The starting design is a nanobody (VHH) modelled against a mostly helical patch of bacterial general stress protein 18.

Target sequence: MKKRVAVLVTHEFEDAEYSEPVEAFRATRNSVTNIENKAGNIVYGKNRKISVSIDKGIDEVNVHEFDALLLPGGESPSRLYIDDRFVLFVRKFANTQKPIFMCPSSPILLIHAGVIKGRRITHMQSIYKDLEDAGAVLYDQEVINDNNMYISSRSTQDLPFFIQETIKVLNR

Starting design: QLQLVESGGGLVQAGGSMRLSCAASGSISKYVMGWHRQAPGKQRELVAAISSYFTFYDDSVKGRFTISRDNTKNTVYLQMNSLKVEDTAVYYCARIGTTINPRTYWGQGTQVTVSS

Modelled complex:
């Protein structure tokens, strides 16, 4: 049975942090559903290399429809957390204990969802203080897997380590 | 017009080994390359995949099969060890489509037959 991966993504996402994991998931018998405000919207990456067609609006989905959640980085996470609907979805998803795949900047969304305290996380340097203040247990490693629930990536250069780990988690 | 040509199939006894090759007429370095197989009366299934970002193996072959590639030769390989009768199938090489280049390309297939 293929796994169903939800992607929360909006404008100014980091292009490679969407495209490379999504291509890997699809190539390994998984489905991907892009979620944002409204089905049919098109959102653009910060580097203008990738555009993403939104499959379902946030009001059209339930966390039980998915087996894992991908949160591309860039400016997308900080644009999403100002809308309580996305924050609530992330909180509910985390409470199912299903995997959340976090790109370098995307842990900020889990801070706002109130679900990061005590969790083992790696991250980009610019959000270090926010994560520390929120009570995350921080590491400086390419990828951190916290009990197959939180899988985080340190930088875009570390995508190969991140993708390999997410594929392992999806196929367990 | 990318072309993929599989070779190395044939007849082998159970417990034996075989190496498949897939030569591409163009670059494979930026793509996920896959080996799929189709047994008689069954759907084509993914066996293994490789890119610059990951490797993947189906559970039925993990530990017995190894996918690899040589980007300078535009060639992908499948080393198959400890072969079982259940591994009997036509094996297909694929270059998987991407967001930018969505077409997936398939080879013609090579028969692998594992005798008891």
């Amino acid at each position: 049975m293929k796994k169903r991966v939800a992607v929360l993504v909006t404008h100014e996402f980091e292009d490679a942090e969407y495209s490379e994991p999504v291509e890997a998931f699809r190539a390994t018998r998984n489905s991907v559903t892009n979620i944002e405000n409204k089905a049919g919207n098109i959102v653009y990456g910060k580097n203008r290399k990738i555009s993403v067609s939104i499959d379902k609006g946030i009001d059209e989905v339930n966390v039980h429809e998915f087996d894992a959640l991908l949160l591309p980085g860039g400016e997308s996470p900080s644009r999403l957390y100002i809308d309580d609907r996305f924050v609530l979805f992330v909180r509910k998803f985390a409470n199912t204990q299903k995997p959340i795949f976090m790109c370098p900047s995307s842990p900020i969304l889990l801070i706002h969802a109130g679900v990061i305290k005590g969790r083992r996380i790696t991250h980009m340097q610019s959000i270090y203080k926010d994560l520390e203040d929120a009570g995350a247990v921080l590491y400086d490693q390419e990828v951190i897997n916290d009990n197959n629930m939180y899988i985080s990536s340190r930088s875009t250069q570390d995508l190969p380590f991140f993708i390999q780990e997410t594929i392992k988690v999806l196929n367990r | 017009q990318l072309q993929l040509v599989e070779s190395g199939g044939g007849l082998v006894q159970a417990g034996g080994s075989m190496r498949l090759s897939c030569a591409a007429s163009g670059s494979i370095s930026k793509y996920v390359m896959g080996w799929h197989r189709q047994a008689p009366g069954k759907q084509r299934e993914l066996v293994a995949a490789i890119s610059s970002y990951f490797t993947f193996y189906d559970d039925s072959v993990k530990g017995r099969f190894t996918i690899s590639r040589d980007n300078t030769k535009n060639t992908v390989y499948l080393q198959m060890n400890s072969l079982k009768v259940e591994d009997t199938a036509v094996y297909y090489c694929a270059r998987i489509g991407t967001t930018i280049n969505p077409r997936t390309y398939w080879g013609q297939g090579t028969q692998v037959t594992v005798s008891s």

Numbering runs sequentially along each chain and follows no antibody scheme. The binder's CDR2 lays Y53, F54 and F56 across a surface that includes target T28, I163 and I167, while its D58 forms a salt bridge with target R29. Binder V32 and I96 meet target A27, framework L46 rests on target T28 and R29, and CDR3 reaches target E23 and I50. All structures and rankings here are computed predictions, with no measured affinity behind them. Each design is compared with the baseline, the best design so far.

What happens with T55→N, which replaces a CDR2 residue that has a backbone hydrogen bond to target Q164?

The design ranks far lower than the baseline and has no reliable pose. Asparagine could make the same backbone bond, so threonine's branched side chain may matter for the shape of the loop.

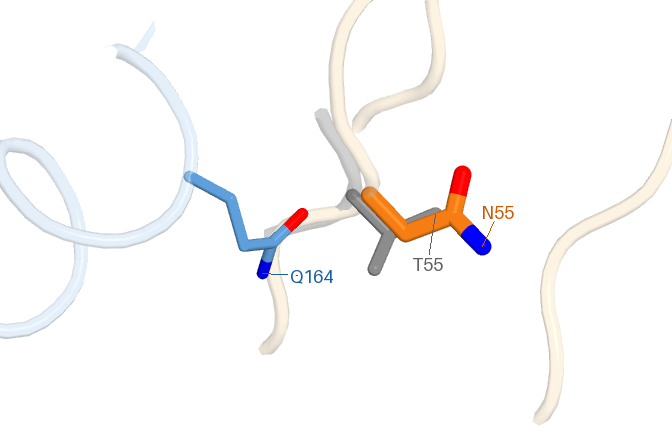
T55→N is shown beside target Q164, with the old side chain in gray, the new one in orange and the target in blue. These views use one predicted model apiece and draw its polar contacts as dashes; some don't hold up in repeat predictions, and the text doesn't count them.

How does F56→T fare, given that this CDR2 ring lies against target T28, R29, I167 and N171?

It ranks far lower, and the binder's placement becomes uncertain. Threonine is probably too short to span the surface that the ring covers.

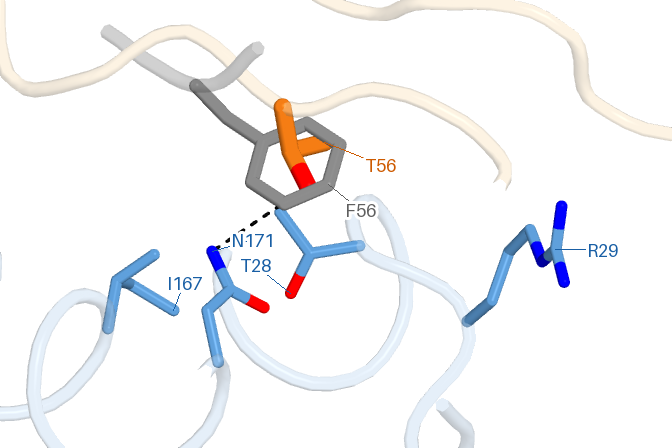
F56→T is shown with target T28, R29, I167 and N171.

What about Y53→P, where the CDR2 tyrosine touches target E20, L159, P160 and I163?

This design ranks far lower, with no dependable contacts to inspect. Proline removes a broad ring and restricts the backbone, and either change could be responsible.

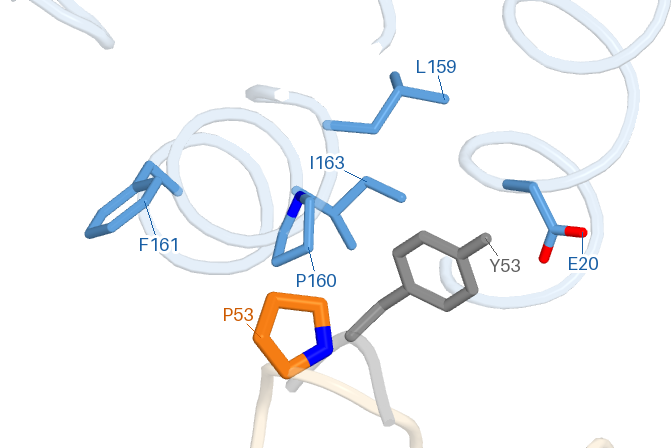
Y53→P is laid onto the baseline's pose near target E20, L159, P160 and I163.

What does F54→M do in CDR2, where phenylalanine sits among target A24, T28, I163, Q164 and I167?

The result ranks far lower and lacks a clear pose. Methionine is also hydrophobic, but its flexible chain may not supply the rigid bulk this baseline needs.

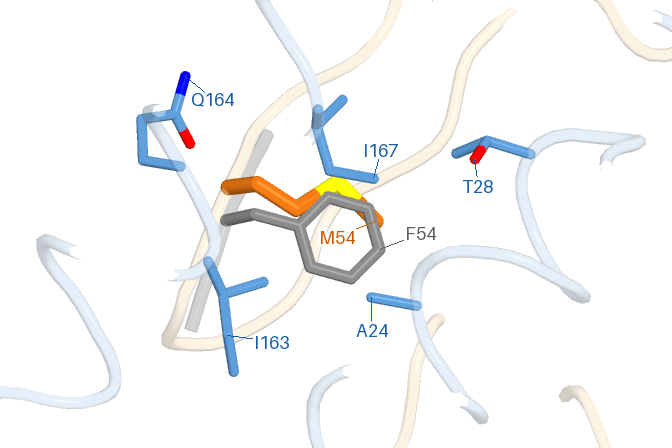
F54→M is shown among target A24, T28, I163, Q164 and I167.

How does F56→I compare, replacing the ring over target T28, R29, I167 and N171?

It ranks far lower, and no convincing arrangement emerges. Hydrophobic character alone seems insufficient, which points to the ring's reach or flat shape.

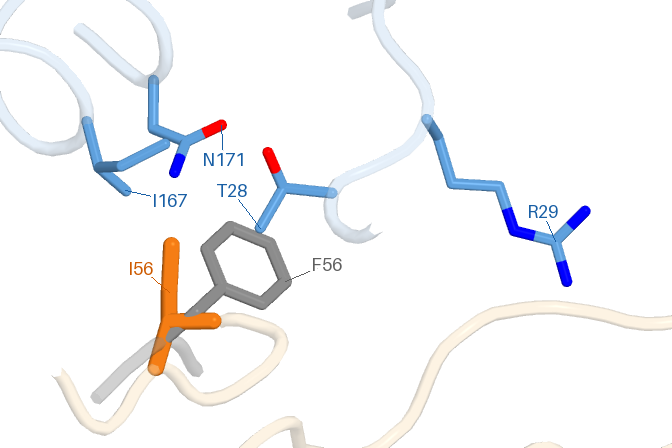
F56→I is shown against target T28, R29, I167 and N171.

What follows from F56→H/T98→I, which changes that same ring along with a CDR3 threonine touching target E23?

The pair ranks far lower and leaves the pose unresolved. Histidine's polarity may suit target I167 poorly, but neither swap is tested alone, so the drop cannot be assigned.

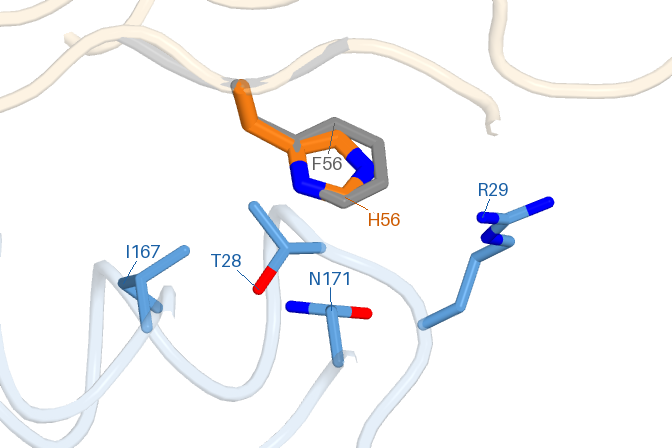
F56→H is laid onto the baseline's pose beside target T28, R29, I167 and N171.

Where does F54→H land, at the position contacting target A24, T28, I163, Q164 and I167?

It ranks far lower, without a trustworthy pose. A smaller, more polar ring is plausibly a poor partner for the target's isoleucines.

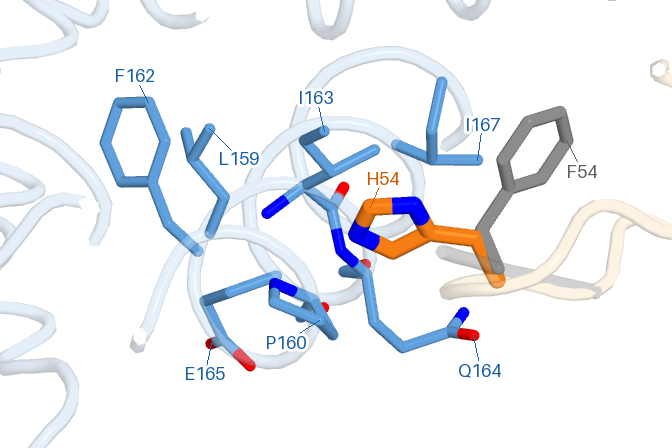
F54→H is overlaid on the baseline's pose near target P160, I163, Q164 and I167.

What comes of T98→F, where the binder's threonine leans on target E23?

The design ranks far lower and cannot be placed reliably. A bulky nonpolar ring may crowd the charged glutamate. The starting design is still the baseline.

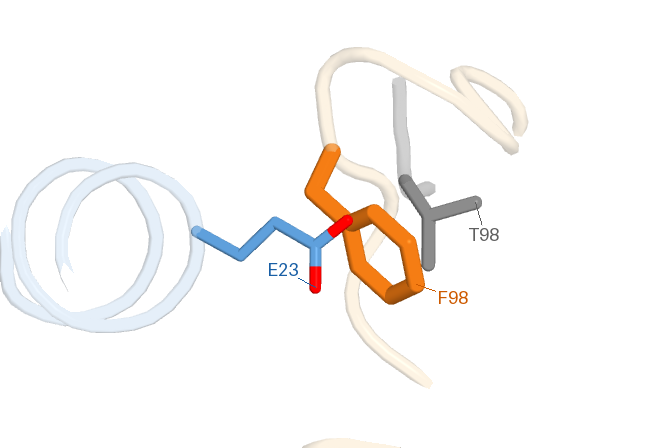
T98→F is shown next to target E23.

How about T99→V, at the CDR3 residue with a backbone hydrogen bond to target E23?

This design ranks far higher and becomes the baseline. V99 keeps the hydrogen bond and also nestles against target S19, E23 and I50. Valine has nearly threonine's shape with a methyl in place of the hydroxyl, which probably fits better beside the isoleucine and the carbon stem of the glutamate.

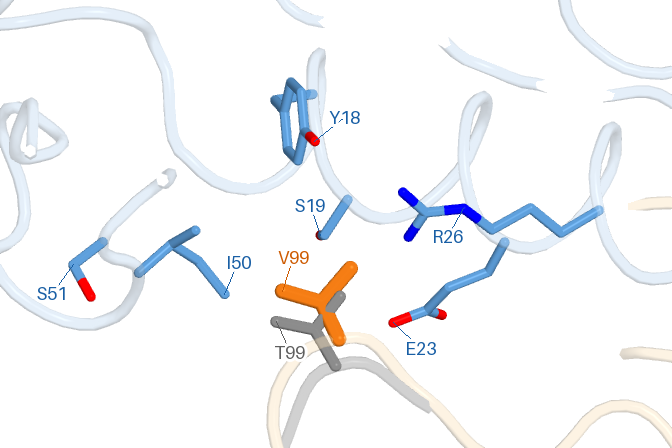
T99→V is shown with target Y18, S19, E23 and I50.

What is the effect of N101→D, at a CDR3 position with no lasting hold on the target?

It ranks higher, so the swap is carried forward with V99. D101 makes no consistent contact either, although binder V99 now reaches target Y18. An effect on loop shape or overall charge is possible, but the contacts do not settle the cause.

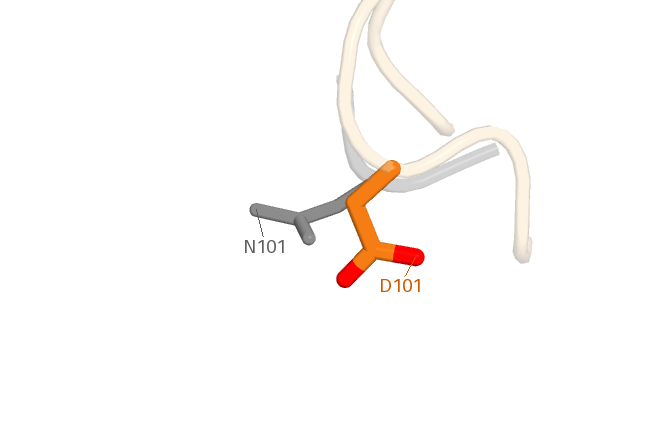
N101→D is shown with no target residue close enough to draw.

What happens with V32→W/F54→M, when the CDR1 valine touches only target A27 and the phenylalanine is the one that started among target A24, T28, I163, Q164 and I167?

Together they rank higher, and both join the baseline. W32 spreads over target E23, A24, A27 and T28, while M54 touches target Q164 and I167. Binder Y53 loses target E20 and L159, and binder T55 loses its bond to target Q164. Since F54→M ranked far lower alone, tryptophan may compensate by covering target A24 and T28 in the phenylalanine's place.

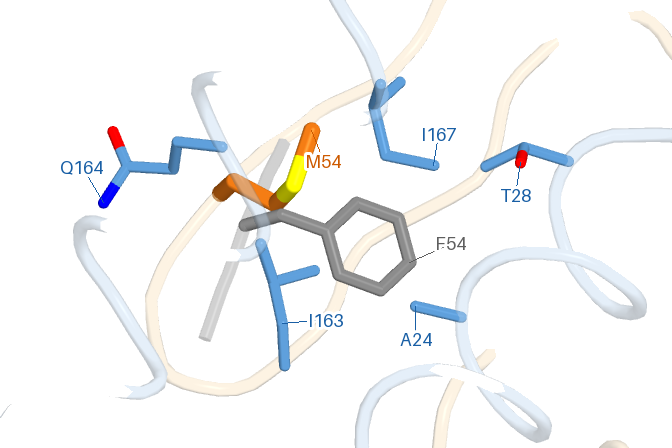
F54→M, one swap of the pair, is shown with target A24, T28, I163, Q164 and I167.

How does F56→T fare on this baseline, where the ring contacts target T28, I167 and N171?

It ranks lower. T56 forms a hydrogen bond to target N171 but gives up the ring's packing, apparently a poor trade. The drop is smaller than before, perhaps because the rest of the interface now offers more support.

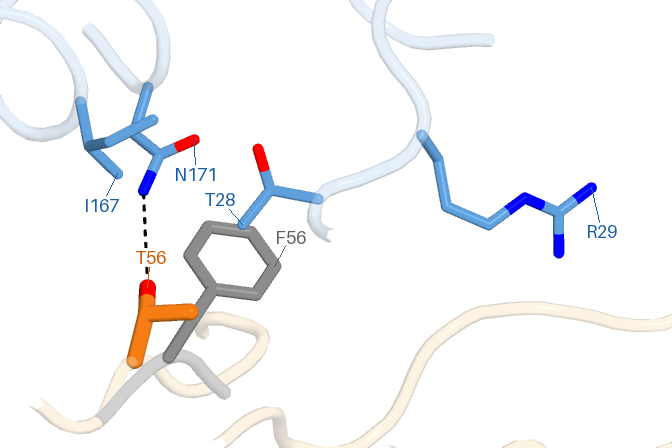
F56→T is shown near target T28, R29, I167 and N171.

What if W32→V restores the original residue where tryptophan covers target E23, A24, A27 and T28?

The design ranks far lower. V32 reaches only target A27, and binder M54 shifts from target I167 to I163. Binder Y53 regains target E20 and binder T55 its bond to target Q164, evidently without making up the difference. This isolates the tryptophan's contribution, at least when methionine occupies position 54.

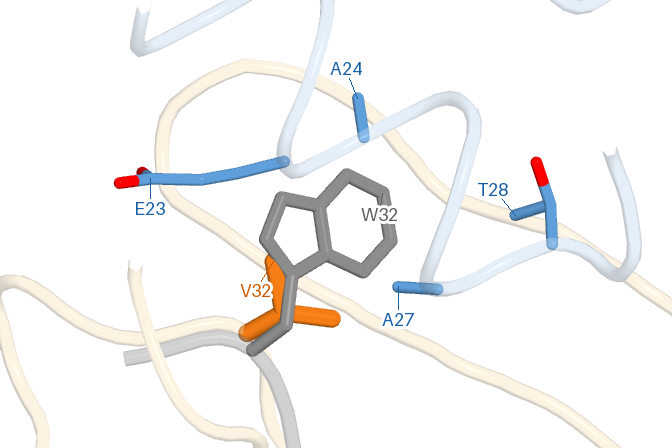
W32→V is shown along target E23, A24, A27 and T28.

What does I100→G change, removing the CDR3 side chain that rests on target I50?

The ranking stays about level, and the baseline keeps its isoleucine. G100 has no persistent contact, but binder V99 picks up target I50, a contact that had lapsed in the baseline. That may offset the loss.

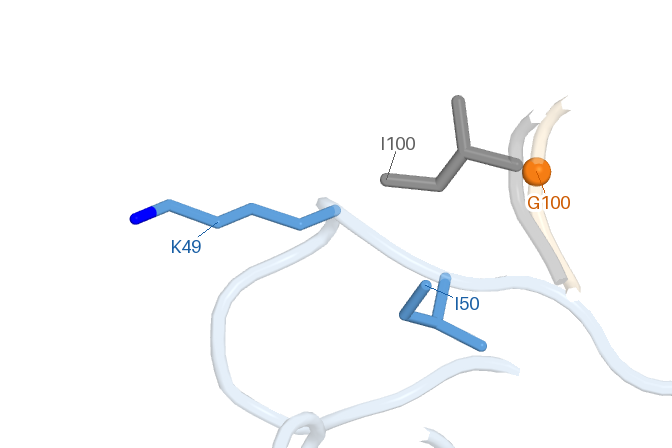
I100→G is shown beside target K49 and I50.

Where does W32→I rank, with isoleucine replacing the ring over target E23, A24, A27 and T28?

It ranks lower, so tryptophan stays. I32 retains target E23, A24 and A27 but misses T28, which binder M54 takes up while losing target I167. The order of tryptophan, isoleucine and then valine suggests that broader coverage of this helix helps.

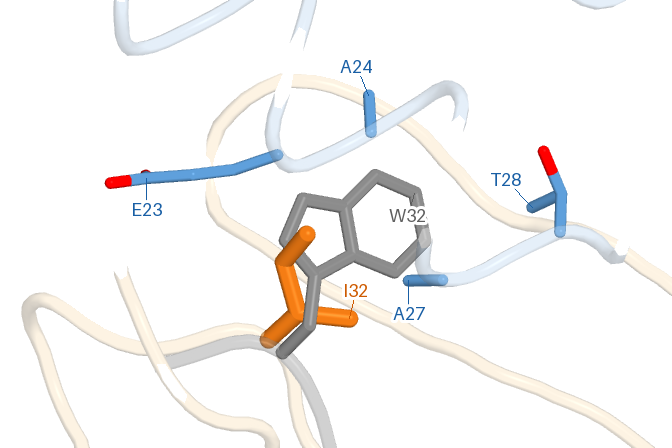
W32→I is shown with target E23, A24, A27 and T28.

Which design ranks highest overall?

It is the one carrying V32→W/F54→M/T99→V/N101→D, which ranks far higher than the start and has a confidently predicted interface.

Final design: QLQLVESGGGLVQAGGSMRLSCAASGSISKYWMGWHRQAPGKQRELVAAISSYMTFYDDSVKGRFTISRDNTKNTVYLQMNSLKVEDTAVYYCARIGTVIDPRTYWGQGTQVTVSS

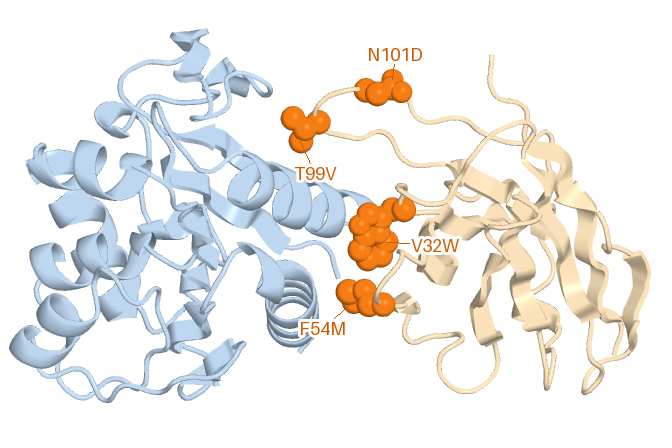
The whole final complex is shown with the target in pale blue, the binder in pale orange and the side chains that differ from the start as orange spheres.

What does this target want from a binder?

The predictions favor broad hydrophobic cover over target A24, A27, T28, I163 and I167. On the binder, that means tryptophan at 32, phenylalanine at 56 and a retained tyrosine at 53, with methionine at 54 faring best alongside W32. In CDR3 they favor a small nonpolar valine at 99 that keeps the backbone bond to target E23, and aspartate at 101, while the side chain at 100 appears dispensable. Binder L46, I96 and the salt bridge from D58 to target R29 are present in both the starting and final designs, but are untested.

The predictions disfavor shrinking binder W32 or F56, as well as proline at 53, histidine at 54, methionine at 54 paired with V32, asparagine at 55 and phenylalanine at 98.